Shaping a minibinder against a helicase ATP-binding domain

The target, a helicase ATP-binding domain-containing protein from Betaproteobacteria: MRTQDQLRPWQHKAADILATHDYQLLGAQPGSGKTATTLTAMVRQPRRTLLVAPAIILDSVWPLEAESWNHTQHLSFDLAHRYSGTDRIRLWFDGCADIVTCTPDTLIKFVCEVERRGIVPVHRLVADESQFFKNASATRTLALHVLAEHVPTWLLSGTPTPNGPIDCWSPGRIVSKGGKFWQ

The starting minibinder, 69 residues long: RRYSFRILLVIEDDGHSSIFEFDIDDDDDIDEFLEELFDFFREHLPGLTPEEIQEYVDDYRDFLEAMRR

Predicted structure:
């Protein structure tokens, strides 16, 4: 079990900045500690949060990271993305967890239900892997923007550095560079 | 409602990390901001060519334009 003082100095600073501002993007390399930093910010500014990410990230990365730290292990998760229909809607709108989940592709269904009810059941939006929302005309991007007009929104990206996910997900580029650094 | 974004970039340098903050709102010129971001990447990521830096800057353009709609 890790303790909060084991966070790197930048993680403490970024968590404080996240917790004190409403609309932000945090850009950092994969494996740099973005998830722990964001969870720490959630503890420092407690609000019920809709967490939007691919299902594999929701199933393993976020819950396990929260369990790994003494100061974040109390954060509860409703993994609503594992359900459909009325069960998913109940977790979204009637649940009590600190964090309730949604995938990018189902975000439009969350937004439609918000509009049908006239109620926003969360007080913060966190979107992991924000590159999924680059396409301005995609339904998931439009849904994200609708929600961002109503709640504080934190976006996480893994692409702003030379060794970001794009380089990792491009096998031909990795092979051509021979595992050496640029230059 | 008007959007004001804070962009936090973490730069790794030999096991040390630094955080840099940029603010951009609806009234700022995106092209001017991206020129500043280009110069920032050139200064802090010297192992990248100008073409590689432009690829990352283009990702930010696409994102910022999507968020302004």

Below, binder residues are spelled out and target residues take three-letter names. The binder's first strand pairs with the target strand running from Tyr23 to Gly27. Its second strand lies by Trp10, Lys13 and Ile17, and its second helix reaches Lys134, His145, Leu155 and Pro160. All structures and outcomes here are computer predictions, not measurements.

Problem. Serine 4, in the first strand, grazes Tyr23. Does serine 4 to asparagine leave predicted binding unchanged?

Solution. Yes, essentially. The pose shifts, but asparagine also only grazes Tyr23, so the starting design stays.

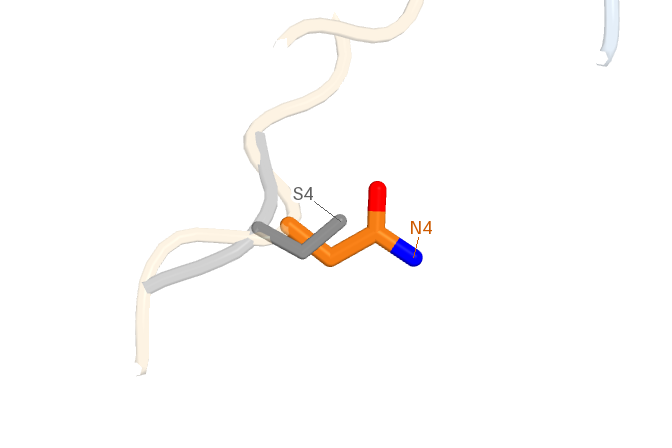
Serine 4 to asparagine, with the old binder overlaid on the new pose, old side chain gray, new orange, and no target residue (otherwise blue) near enough to draw. Here and below, any dashes link polar atoms that lie close in one sampled model; the text follows the consensus of the predictions, so the two can differ.

Problem. First-strand phenylalanine 5 touches Tyr23 and Gln24, leucine 8 touches Ile17 and Leu26, and helical aspartate 62 brushes Lys134. Do phenylalanine 5 to asparagine, leucine 8 to valine and aspartate 62 to glutamate enhance predicted affinity?

Solution. No, they diminish it, and no reliable pose emerges. Shrinking two hydrophobic side chains may be responsible, though neither is tested alone.

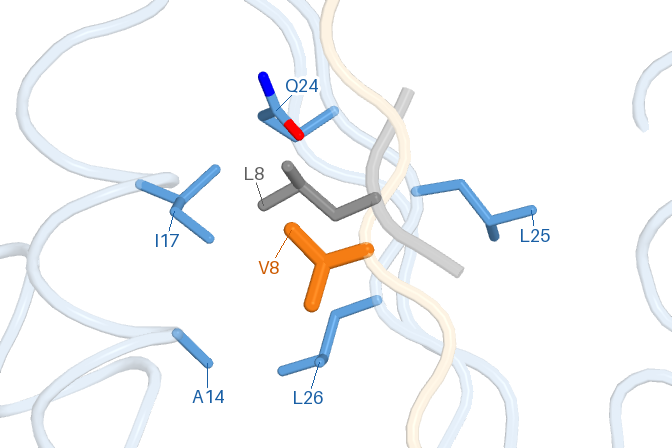
Leucine 8 to valine, beside Ala14, Ile17 and Leu26.

Problem. Phenylalanine 5 rests against Tyr23 and Gln24. Does phenylalanine 5 to tryptophan alone hold the target more firmly?

Solution. Yes, more firmly in the model, and this becomes the running best. Tryptophan keeps those neighbors and reaches Thr153 and Leu155 as the pose shifts. Its larger ring probably buries more surface.

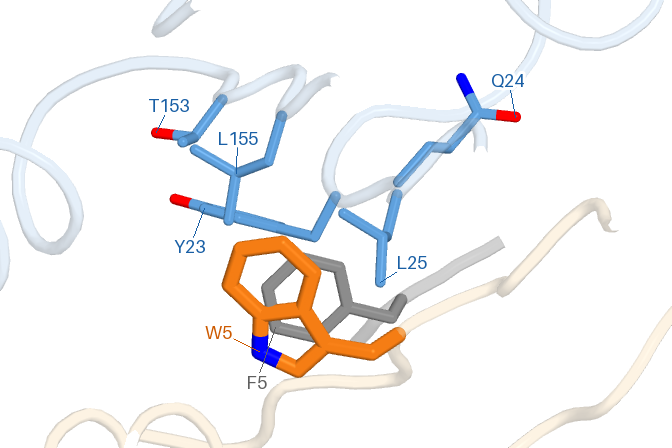
Phenylalanine 5 to tryptophan, among Tyr23, Gln24, Thr153 and Leu155.

Problem. Valine 10 touches Trp10 and Ala28 and pairs its backbone with Gly27. In the second helix, alanine 66 meets Ala136 and His145, and methionine 67 meets His145. With valine 10 to proline, alanine 66 to leucine and methionine 67 to arginine, which way would binding move?

Solution. Sharply downward, the model predicts, with no trustworthy pose. Proline lacks the backbone hydrogen used in strand pairing, making it a suspect, but the helix substitutions may contribute.

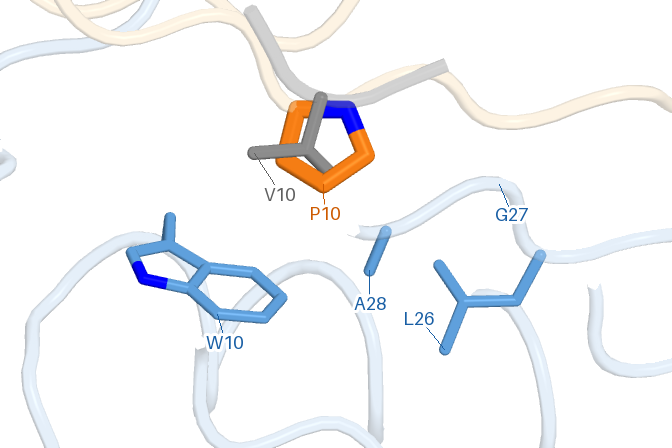
Valine 10 to proline, near Trp10, Gly27 and Ala28.

Problem. In the second strand, phenylalanine 20 has no lasting contact and glutamate 21 skims Ile17, while loop leucine 45 touches Pro162. Are phenylalanine 20 to asparagine, glutamate 21 to leucine and leucine 45 to tryptophan a help or a hindrance?

Solution. Neither, by prediction, so they are dropped. Tryptophan spreads across Thr159, Pro160 and Pro162, while the other two hardly meet the target. Extra contact need not bring a gain.

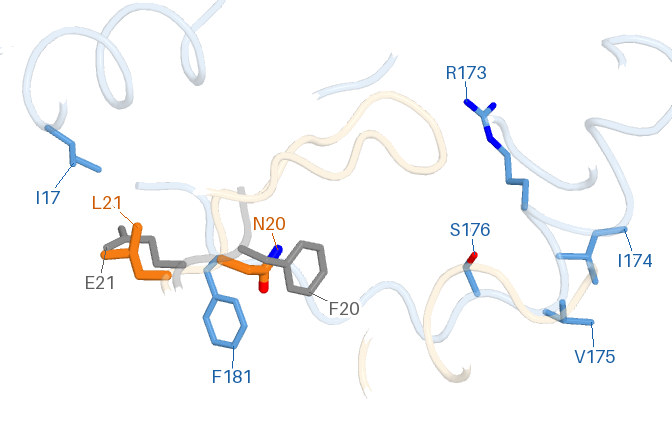
Glutamate 21 to leucine and phenylalanine 20 to asparagine, with Ile17 and Phe181.

Problem. Loop tyrosine 3 touches Tyr23 and Glu149, leucine 8 touches Ile17 and Leu26, and helical tyrosine 56 touches Pro160. Would tyrosine 3 to isoleucine, leucine 8 to phenylalanine and tyrosine 56 to glutamate help or hurt?

Solution. They are predicted to help, and all are carried forward. Isoleucine keeps Tyr23, glutamate keeps Pro160, and phenylalanine adds Lys13 and Ala14 while preserving strand pairing. The ring plausibly fills the space between target helix and strand better, although credit belongs to the group.

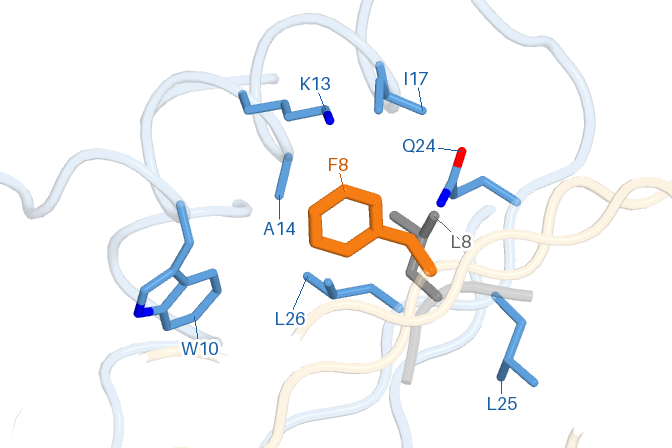
Leucine 8 to phenylalanine, among Lys13, Ala14, Ile17 and Leu26.

Problem. In the first strand, arginine 6 touches Ile17, His21 and Gln24, and isoleucine 11 brushes Gln29, Thr159 and Pro162. Do arginine 6 to asparagine and isoleucine 11 to valine leave binding unchanged?

Solution. Yes, computed binding is about level, and the running best stands. Asparagine loses Ile17 but retains backbone pairing with Tyr23 and Leu25, which may matter more. Valine stays marginal.

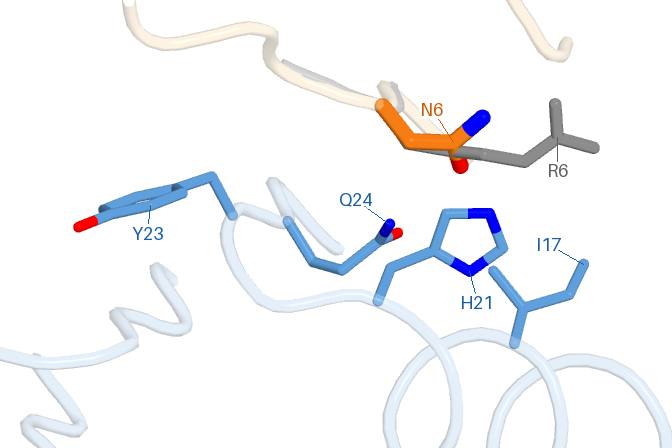
Arginine 6 to asparagine, near Ile17, His21 and Gln24.

Problem. Loop leucine 45 lies against Pro160 and Pro162, and helical glutamate 55 against Lys180. Does a variant with leucine 45 to histidine and glutamate 55 to arginine show enhanced affinity?

Solution. No, predicted affinity is diminished. Neither new residue keeps a stable contact. Histidine may be too polar for the prolines, and arginine may be repelled by the lysine.

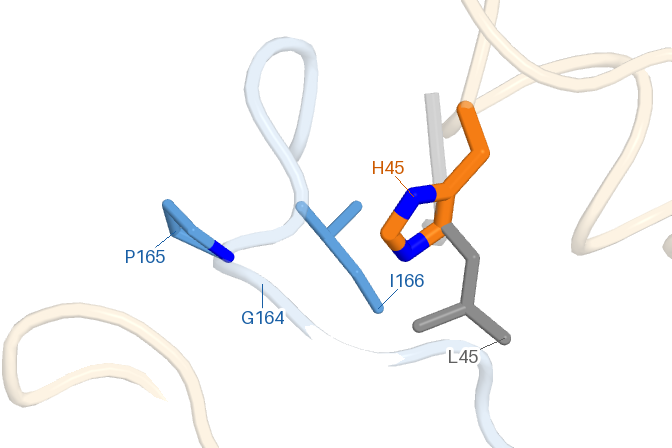
Leucine 45 to histidine, with the old binder overlaid on the new pose, near Gly164, Pro165 and Ile166.

Problem. Glutamate 21 now forms a salt bridge with Lys13, while helical glutamate 52 has no regular partner. Do glutamate 21 to valine and glutamate 52 to methionine hold the target more firmly?

Solution. No, far less firmly in the model. The pose shifts, the bridge goes, and neither new residue engages the target. The contacts do not fully explain this, since tryptophan 5 brought a gain while that same bridge disappeared.

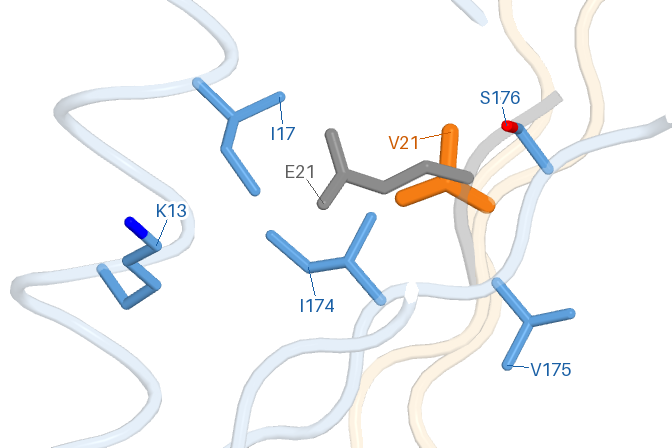
Glutamate 21 to valine, near Lys13 and Ile17.

Problem. Arginine 6 still touches Ile17, His21 and Gln24, and alanine 66 sits against Lys134 and Ala136. With arginine 6 to asparagine and alanine 66 to phenylalanine, which way would binding move?

Solution. Upward, the model predicts, giving a new running best. Asparagine hydrogen-bonds to Gln24, and phenylalanine settles among Ala136, Thr141, Leu142 and His145. The earlier variant with asparagine 6 was neutral, so the ring covering this partly hydrophobic patch is the likelier cause.

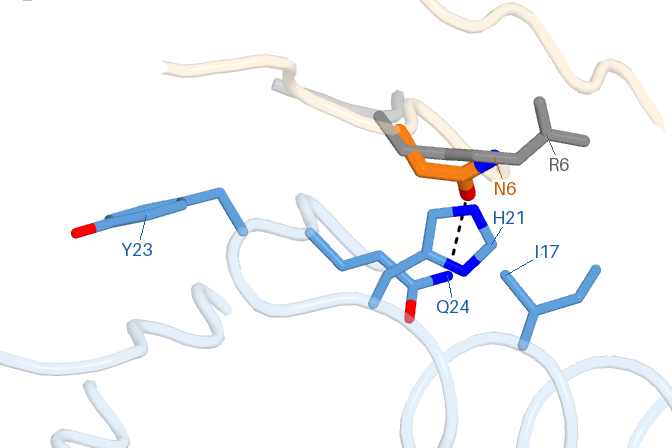
Arginine 6 to asparagine, beside Ile17, His21, Tyr23 and Gln24.

Problem. Phenylalanine 63, in the second helix, leans on Leu155. What is your verdict on phenylalanine 63 to asparagine?

Solution. A large hindrance to predicted binding. Asparagine only brushes Ser130 and Ser157, and phenylalanine 66 loses Leu142 as the pose shifts. A small polar group is probably a poor partner for Leu155.

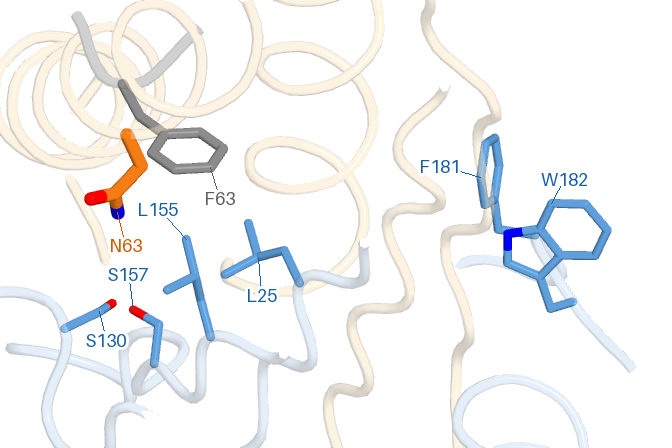
Phenylalanine 63 to asparagine, with Ser130, Leu155 and Ser157.

Problem. In the second strand, serine 17 grazes Trp10 and isoleucine 19 rests on it, while phenylalanine 63 meets Leu155. Would serine 17 to alanine, isoleucine 19 to glutamate and phenylalanine 63 to valine help or hurt?

Solution. They hurt in the model, even though alanine contacts Trp10 and glutamate forms a salt bridge with Lys13. Valine touches Leu25 instead of Leu155, and phenylalanine 66 loses Ala136 and Leu142. Lost hydrophobic bulk may outweigh the new charge pair.

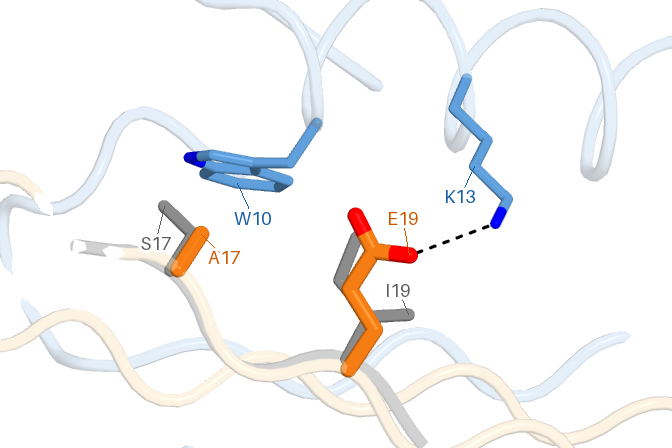
Isoleucine 19 to glutamate and serine 17 to alanine, beside Trp10 and Lys13.

Problem. Strand residues aspartate 13 and aspartate 23 respectively touch Pro162 and skim His21, while phenylalanine 66 covers its patch around Leu142. Do aspartate 13 to glutamine, aspartate 23 to glycine and phenylalanine 66 to leucine leave binding unchanged?

Solution. No, predicted binding falls steeply. Glutamine gains hydrogen bonds to the backbone of Gly164 and Ile166, but leucine misses Leu142 and glycine loses touch. A less filled patch or a floppier strand could be responsible.

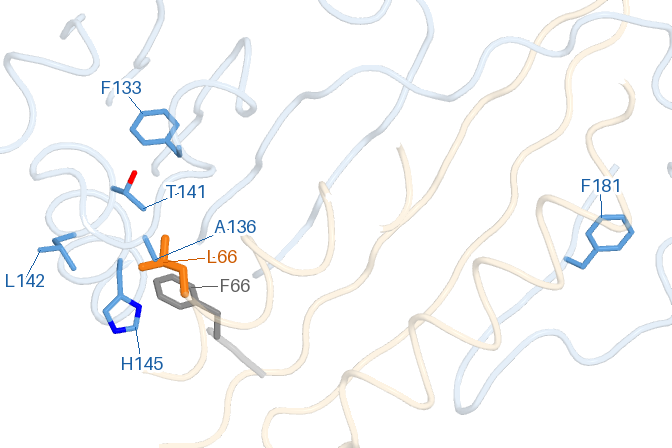
Phenylalanine 66 to leucine, among Ala136, Thr141, Leu142 and His145.

Problem. Phenylalanine 8 touches Lys13, Ala14, Ile17 and Leu26, valine 10 touches Trp10, and helical aspartate 58 has no consistent contact. Do phenylalanine 8 to asparagine, valine 10 to alanine and aspartate 58 to asparagine enhance affinity?

Solution. No, predicted affinity is greatly diminished. Strand pairing survives and alanine still meets Trp10, but asparagine 8 keeps only Leu26 of the ring's neighbors. Backbone bonds apparently need hydrophobic packing alongside them, though no substitution is isolated.

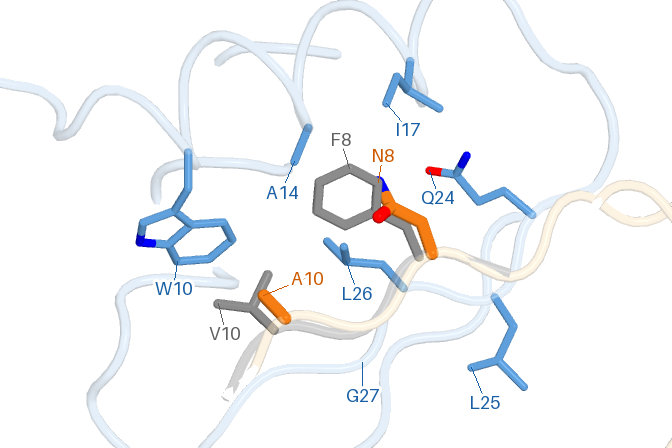
Phenylalanine 8 to asparagine and valine 10 to alanine, near Trp10, Ala14, Ile17 and Leu26.

Problem. Glutamate 55 now has no lasting target contact. Does glutamate 55 to alanine hold the target more firmly?

Solution. No, about as firmly in the model, and it is not kept. Alanine also stays clear of the target, so this glutamate seems dispensable.

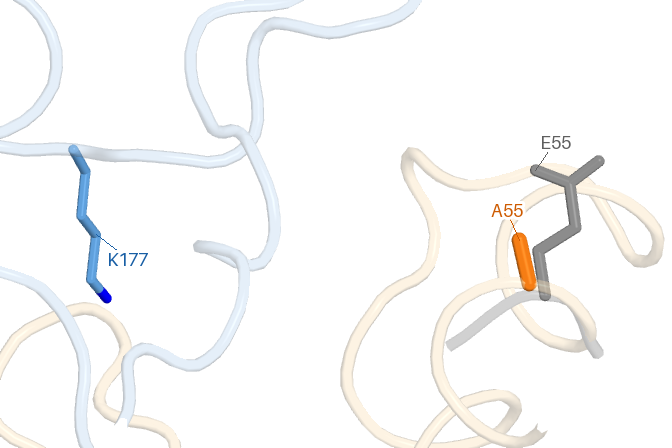
Glutamate 55 to alanine, near Lys177.

Problem. Phenylalanine 63 still rests on Leu155. With phenylalanine 63 to serine, which way would binding move?

Solution. Far downward, by prediction. Serine merely skims Ser130 and Lys134, while phenylalanine 66 loses Ala136 and methionine 67 loses His145. As with asparagine, removing the ring appears to loosen this end of the helix.

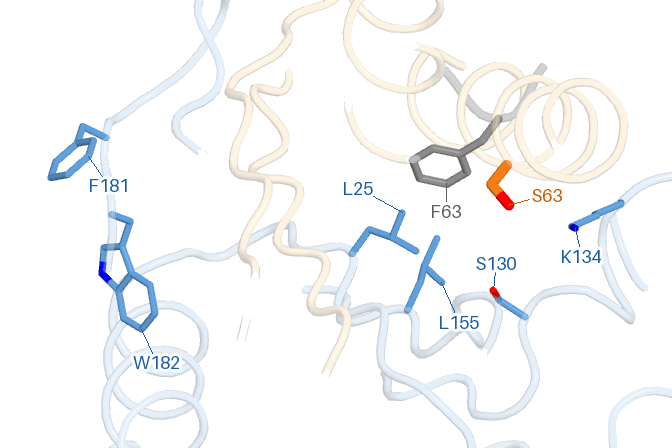
Phenylalanine 63 to serine, with Ser130, Lys134 and Leu155.

The best design overall carries isoleucine 3, tryptophan 5, asparagine 6, phenylalanine 8, glutamate 56 and phenylalanine 66. It is predicted to bind far better than the start, with a confidently modelled interface.

Its sequence: RRISWNIFLVIEDDGHSSIFEFDIDDDDDIDEFLEELFDFFREHLPGLTPEEIQEEVDDYRDFLEFMRR

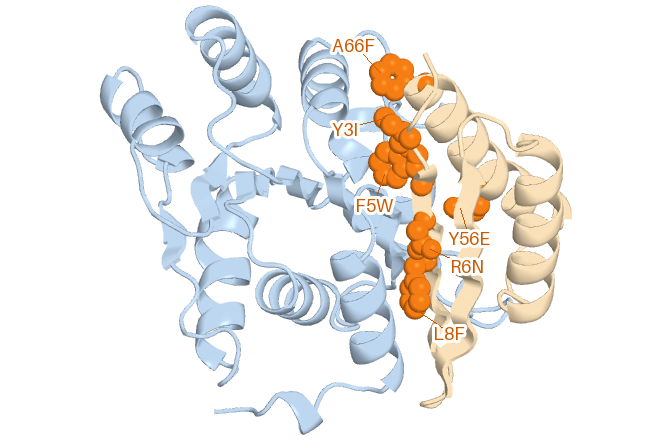
The final complex, target pale blue and binder pale orange, with side chains that differ from the start as orange spheres.

The predictions favor a binder whose positions 6, 8 and 10 pair their backbone with Tyr23, Leu25 and Gly27, supported by aromatic side chains. Single substitutions give the clearest evidence, for tryptophan 5 against Tyr23, Gln24 and Leu155, and for phenylalanine 63 against Leu155. Grouped substitutions suggest phenylalanine 8 between Ala14, Ile17 and Leu26, phenylalanine 66 by Leu142 and His145, and a hydrophobic residue at 45 beside Pro160 and Pro162.

Positions 4 and 6 accept asparagine, and position 55 accepts alanine. The predictions argue against small polar residues at 63 and, less directly, against shrinking positions 5, 8 or 66, putting proline in the pairing strand, or trading hydrophobic packing for a salt bridge.